The target was the winged helix DNA-binding protein of Hominibacterium faecale.

Target sequence: MGESNFYCSDLYKRIANQQKVLLNKEMDKHGVTYVQSLVVLYVLEQEKQFGPEHEVTQKDVEHYLNLRSSTVTHILARAEENGLITREKSLKDSRAKHLSVTPKGQNLIPVFFSVLDSIENKMTAGMNEEERQLLKRLLSQVADNLTDEKG

Starting minibinder sequence: STLVERIIDILFSRLFFRLLRILSKINNGNDVSDDEALQAYSQGREIIKIFRELVKSSDISDKTRKKYRKDMSDLQSLLNNPEFQEFIKKASS

Predicted structure:
Amino acid sequence: MGESNFYCSDLYKRIANQQKVLLNKEMDKHGVTYVQSLVVLYVLEQEKQFGPEHEVTQKDVEHYLNLRSSTVTHILARAEENGLITREKSLKDSRAKHLSVTPKGQNLIPVFFSVLDSIENKMTAGMNEEERQLLKRLLSQVADNLTDEKG
Amino acid sequence: STLVERIIDILFSRLFFRLLRILSKINNGNDVSDDEALQAYSQGREIIKIFRELVKSSDISDKTRKKYRKDMSDLQSLLNNPEFQEFIKKASS
């Protein structure tokens, strides 16, 4: 019974859940959540990758996070309240909001990466570089096996 | 706004976030490959040169020029980070 709980998928679920708990605990020290940090990172990546005419919308965030509109609305409202993003009415679609990262939001991203790296270091403690590379390769193979359309 | 400019924007974005991750590892005392850090540094300097020419172009809008100036400033801040500079100096000796 105890050993049946150690399918790779059971381990992955527990790792993912515990990682989120640790991420939220660390990001809470900065007054934000893990998911708010993901939104800021996504919008910043879009701003850096595209020109200034590119509008990032709530619908883009919904697709990126794979979350329902009402959930994303709440996340964006909290991120704006925290001063991480701004929302402006889109000129292309009057029902959409154009998202932008504030300087406070941009400055959060080094903090977020530092927290991610610290947790990664904790997860791989006691592993040498070869073992860390092997772990990444094996996890990548698992992810690829679940993606039927790409190989 | 050409295919070349689009490619440069993508390369900049990828390098910018790669540098943030490298800096995070250095600051946390994690291993960073000397070759990876030196390559990212070299690519960063090359992109800065490209952006200096792009901001002079008459073919881009004022909005685009302002964005390139901001992106160049942000990238330069990462390259000038003291811990990164120390790492690069040691890695290149």

All structures and binding outcomes described here were predicted by computation rather than measured.

With L3A introduced, the predicted affinity of the binder for the target held about steady. Neither leucine nor alanine at this helix 1 position made a lasting contact with the target, which probably explained the tolerance. The starting design remained the incumbent.

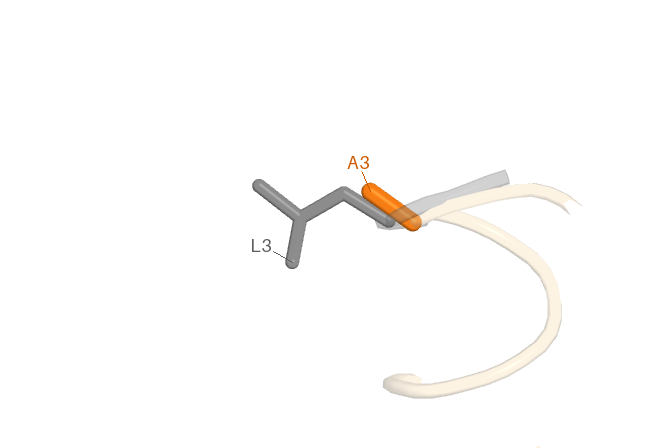
L3A, with no target residue near enough to draw; close-ups show the old side chain in gray, the new one in orange and target residues in blue. Only one of the repeated predictions is pictured each time, with dashes for its possible hydrogen bonds; the discussion ignores those that don't recur across predictions.

As for R6L, the candidate was predicted to bind far more loosely. R6, in helix 1, had donated a hydrogen bond to the backbone of target Q49 and rested against target F50. Leucine's side chain cannot form that bond, which may be why the candidate could not be placed reliably on the target.

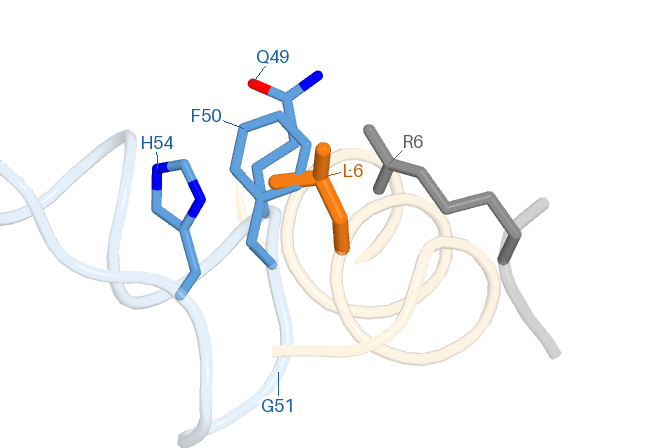
R6L laid onto the earlier design's pose, with target Q49, F50, G51 and H54.

The N30Q candidate was assessed, and the computed verdict was strongly detrimental. Binder loop residue N30 had formed a hydrogen bond with target D117, whereas glutamine yielded no dependable binding mode. Since the amide was retained, the extra methylene may have spoiled its positioning.

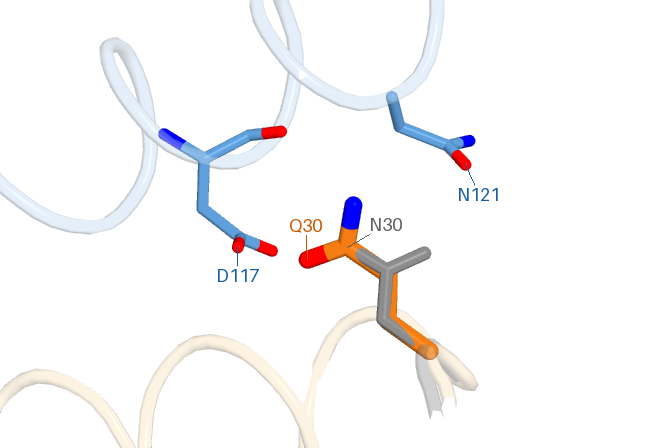
N30Q superimposed on the earlier design's pose, beside target D117 and N121.

S13A was predicted to weaken binding greatly. In helix 1, S13 had lain against target K48 and Q49, and with alanine the arrangement of the complex became uncertain. This suggested a role for the hydroxyl, although no hydrogen bond from it to the target had been identified.

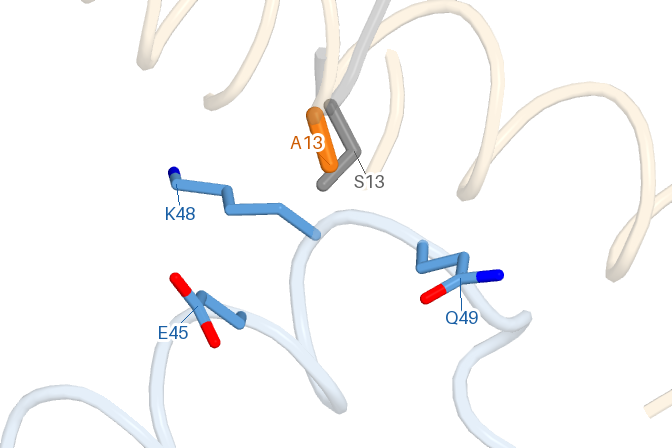
S13A laid onto the earlier design's pose, with target E45, K48 and Q49.

With S13L introduced, modelled affinity fell sharply. Again, no well-defined complex emerged once the serine facing target K48 and Q49 was replaced. As both a smaller and a larger nonpolar residue fared poorly, the site appeared to prefer a compact, polar one.

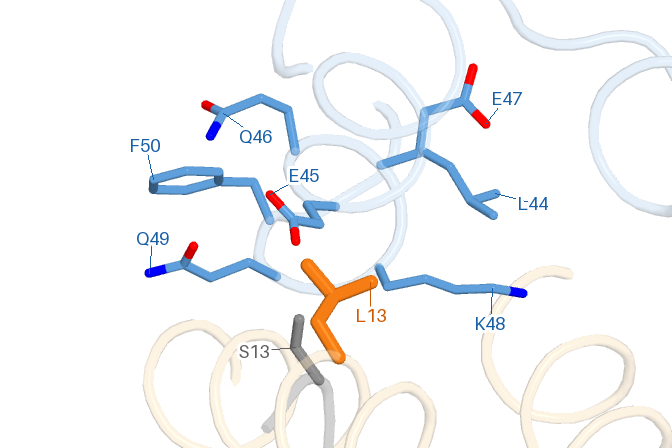
S13L superimposed on the earlier design's pose, with target residues L44 through F50.

In the case of N27L, the binder was predicted to hold the target more tightly. N27, in helix 1, had lacked a stable partner, whereas leucine settled against target P110. Binder L23 also reached P110, and binder F16 gained contacts with target L44 and Q106, although binder R6 no longer leaned on target F50. Covering the nonpolar proline ring with aliphatic side chains plausibly supplied the gain. This candidate became the incumbent, and N27L was carried forward.

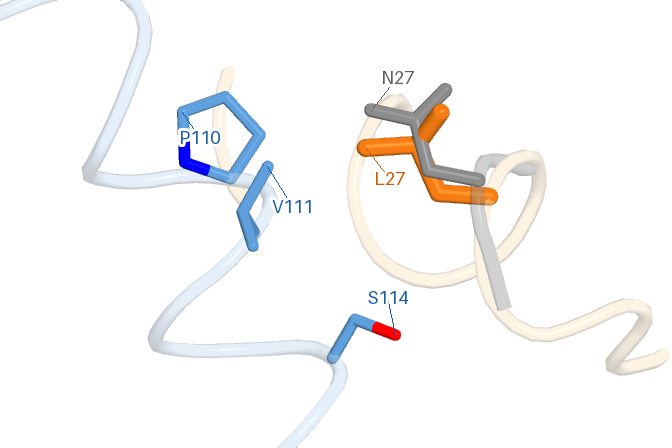
N27L, with the old binder laid onto the new pose, near target P110, V111 and S114.

On evaluation, L78Y was predicted to be highly detrimental. Leucine and tyrosine at this helix 3 position both only grazed target Q106. Elsewhere, binder R6, I10 and K25 gained contacts with target F50, Q49 and D117, respectively, while binder F16 lost target L44 and Q106, and binder L20 lost target P110. The larger ring may have acted indirectly, by altering how the binder's helices sat together.

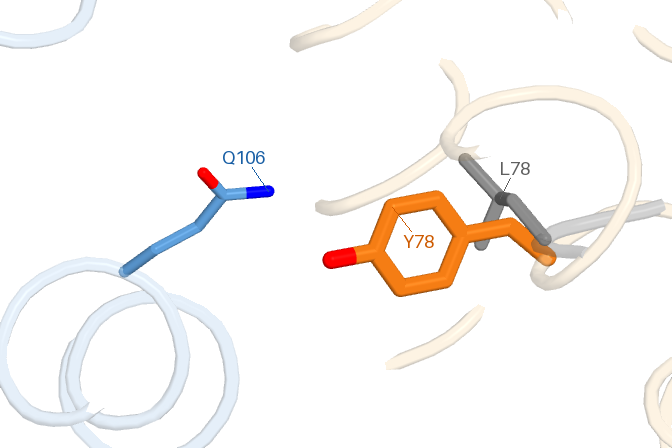
L78Y and target Q106, with the old binder laid onto the new pose.

S13N greatly weakened computed binding. Asparagine kept the serine's contacts with target K48 and Q49, but binder F17 parted from target L41, and binder K67 lost its hydrogen bond to the backbone of target F50. Polarity alone therefore seemed insufficient at position 13, where added bulk may have displaced other contacts.

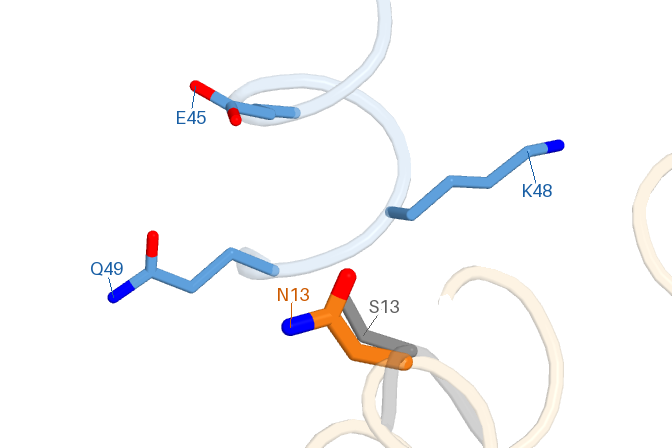
S13N beside target E45, K48 and Q49.

With D74E in place, predicted affinity dropped steeply. D74, in helix 3, had touched target K48 and Q106, forming a salt bridge with the former and a backbone hydrogen bond with the latter. Glutamate preserved the charge yet gave no trustworthy placement, suggesting that the reach of the carboxylate mattered.

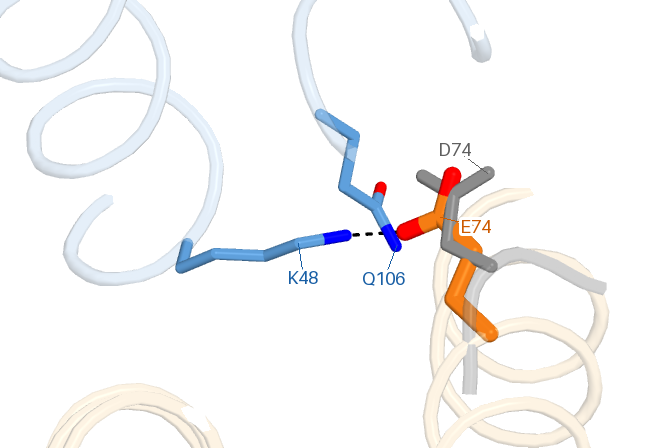
D74E with target K48 and Q106.

Regarding D9N, the candidate was expected to bind more loosely. D9, in helix 1, had only skimmed target K48 through G51, and asparagine made firmer contact with target Q49. However, binder F16 lost target L44 and Q106, and binder L27 lost target P110. These losses apparently outweighed the local gain.

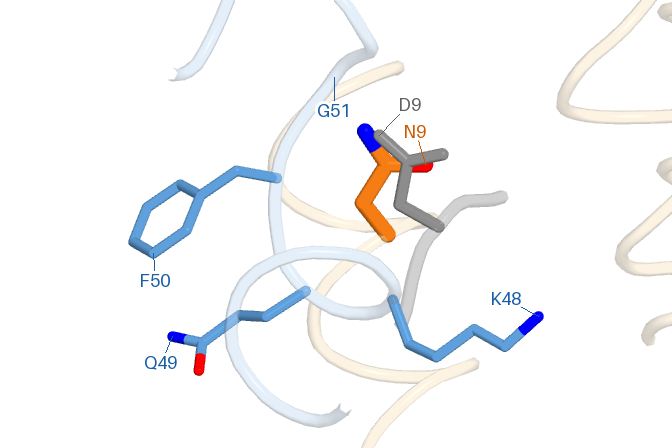
D9N alongside target K48, Q49, F50 and G51.

The computed verdict on N30K was strongly detrimental. In the incumbent, loop residue N30 made only glancing contact with target D117 and N121. Lysine could in principle have paired with D117, but no reliable complex was obtained. Like glutamine, it may have been too long, though such faint contacts did not explain the size of the penalty.

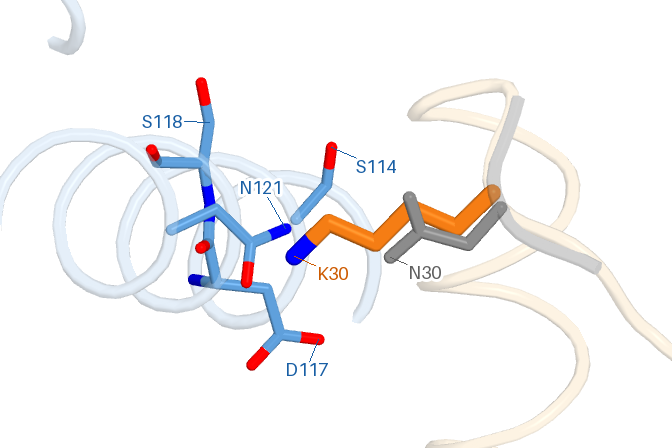
N30K laid onto the earlier design's pose, with target S114, D117, S118 and N121.

N28D was predicted to weaken binding severely. N28, in helix 1, had rested on target S114 and hydrogen-bonded to it, whereas the aspartate candidate had no clear position on the target. The two side chains are similar in size, so a likely cause was the new negative charge near target D117.

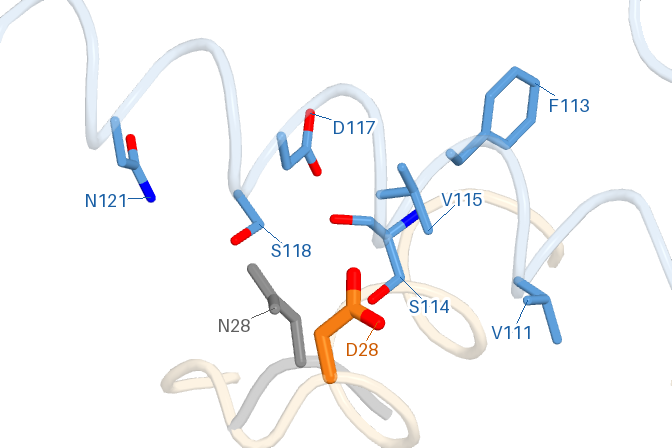
N28D superimposed on the earlier design's pose, with target residues including S114, D117 and S118.

With S24G introduced, predicted affinity rose substantially. S24, in helix 1, had pressed against target P110, F113 and S114, while glycine used its backbone to form a hydrogen bond with S114. Binder N28 gave up its own bond to S114 and gained contact with target S118, and binder F16 lost target L44 and Q106. Although glycine usually destabilizes helices, removing the side chain may have let the two surfaces fit more closely. The N27L/S24G design became the incumbent.

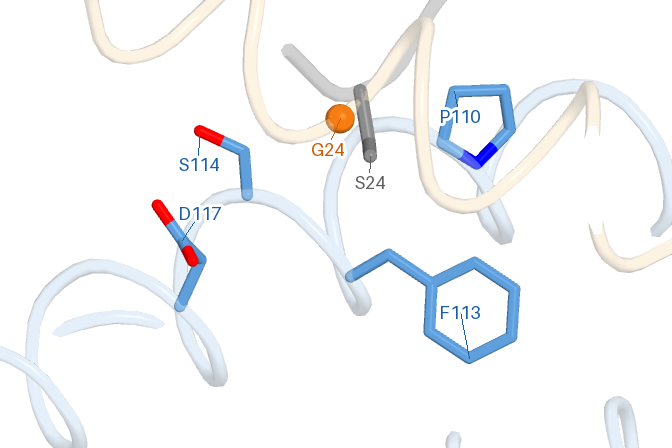
S24G facing target P110, F113, S114 and D117.

As for F16R, the binder was modelled to hold the target far more loosely. F16, in helix 1, had lain against target K48, whereas arginine formed a salt bridge with target E47, and the binder shifted. Binder S13 gained a hydrogen bond to the E47 backbone, and binder D9 met target P52 but approached the like-charged target E53. Binder S13, L20 and K63 lost contact with target Q49, F113 and P52, respectively. The new ion pair seemingly could not repay this rearrangement.

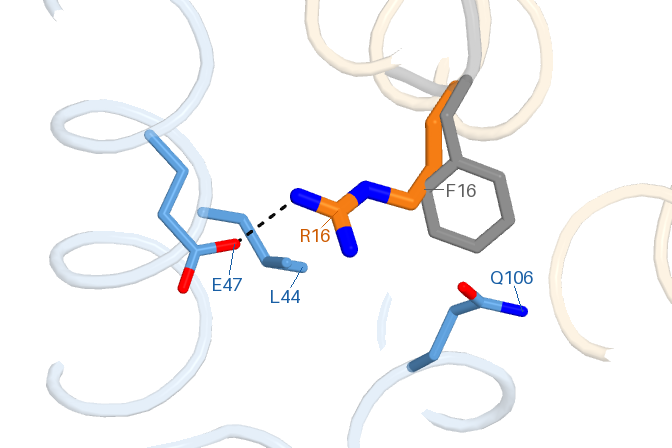
F16R, with the old binder laid onto the new pose, near target L44, E47 and Q106.

When R21N was assessed, it was predicted to be highly detrimental. R21, in helix 1, had leaned on target F113, while asparagine kept no consistent contact. Arginine can lay its long chain and flat guanidinium group against an aromatic ring, and asparagine was probably too short to substitute.

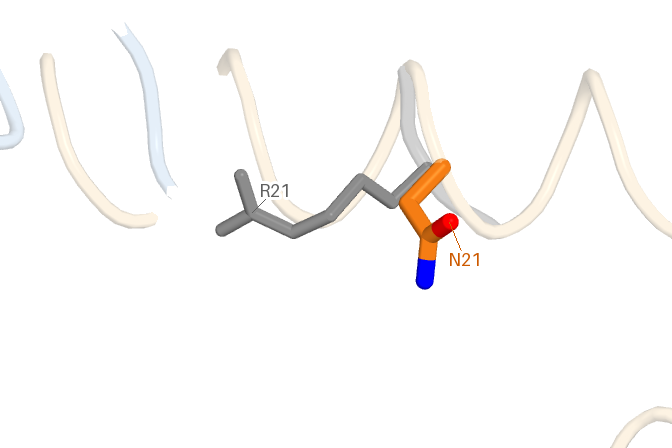
R21N, with the old binder laid onto the new pose and no target residue near enough to draw.

N28Y left predicted binding essentially unchanged. The incumbent's N28 hydrogen-bonded to target D117 and touched target S118, whereas tyrosine lay against target V111 and S114. Binder F16 regained target Q106, but binder L27 lost target P110. The exchanges appeared to cancel, consistent with charge rather than size having been the difficulty with aspartate. The mutation was not retained.

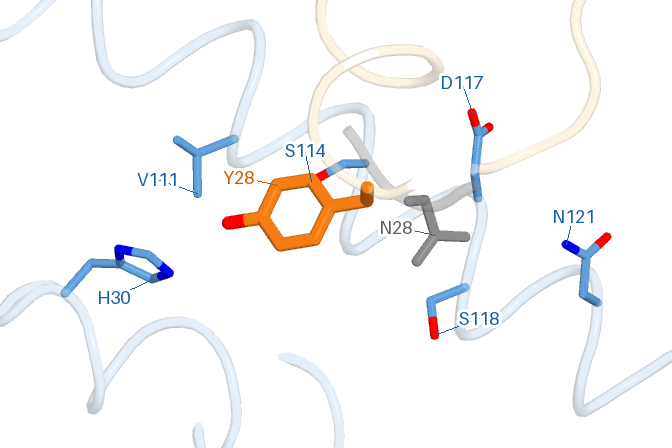
N28Y among target H30, V111, S114, D117, S118 and N121.

With K67L introduced, computed affinity fell greatly. K67, in helix 3, had donated hydrogen bonds to the backbone of target K48 and F50 while lying along target G51 and P52. Leucine kept the latter contacts, and binder R6 regained target F50, but the hydrogen bonds were gone. The lysine's ammonium group thus seemed to be the important feature.

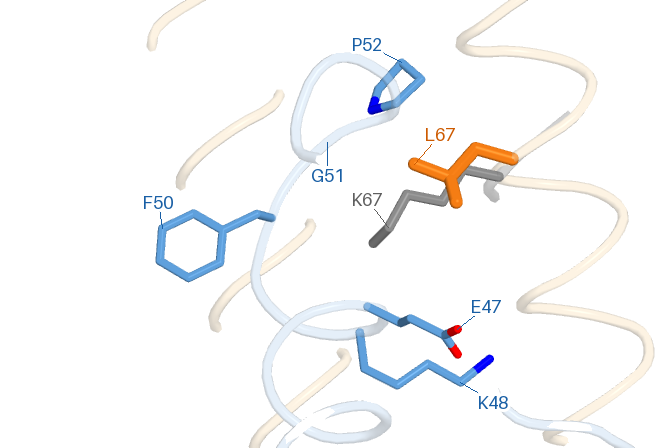
K67L beside target E47, K48, F50, G51 and P52.

The best design overall was N27L/S24G, which had a confidently modelled interface and was predicted to bind far better than the starting design.

Final sequence: STLVERIIDILFSRLFFRLLRILGKILNGNDVSDDEALQAYSQGREIIKIFRELVKSSDISDKTRKKYRKDMSDLQSLLNNPEFQEFIKKASS

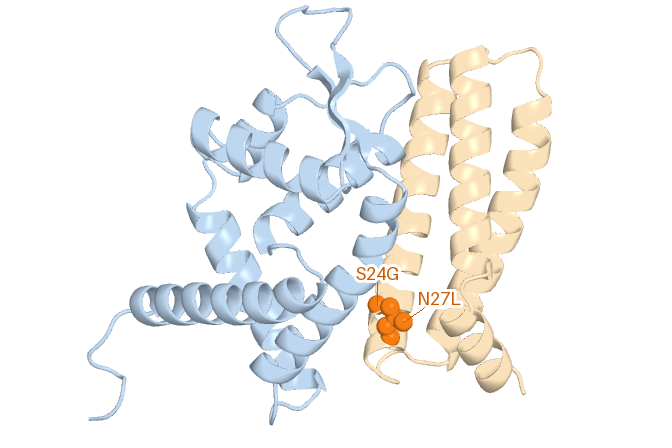
The whole final complex, with the target in pale blue, the binder in pale orange and the N27L/S24G changes as orange spheres.

Taken together, the predictions favored a largely nonpolar face on binder helix 1. There, F17 met target L41, L44, E45, K48 and F113, while binder F12 and F16 lay against target K48. Binder L20, L23 and L27 covered target P110, and the long side chain of binder R21 reached target F113. Two binder positions favored small residues: serine at 13, where alanine, leucine and asparagine all fared far worse, and glycine at 24, opposite target S114. From helix 3, the predictions favored precisely placed polar groups, with D71 and D74 pairing with target K48, K63 pairing with target E53, and K67 bonding to the target backbone.

Binder position 3 tolerated alanine, and position 28 accepted asparagine or tyrosine but not a negative charge near target D117. The predictions also argued against lengthening binder N30 or D74, shortening R21, neutralizing D9, placing arginine at 16 or tyrosine at 78, and exchanging R6 or K67 for leucine.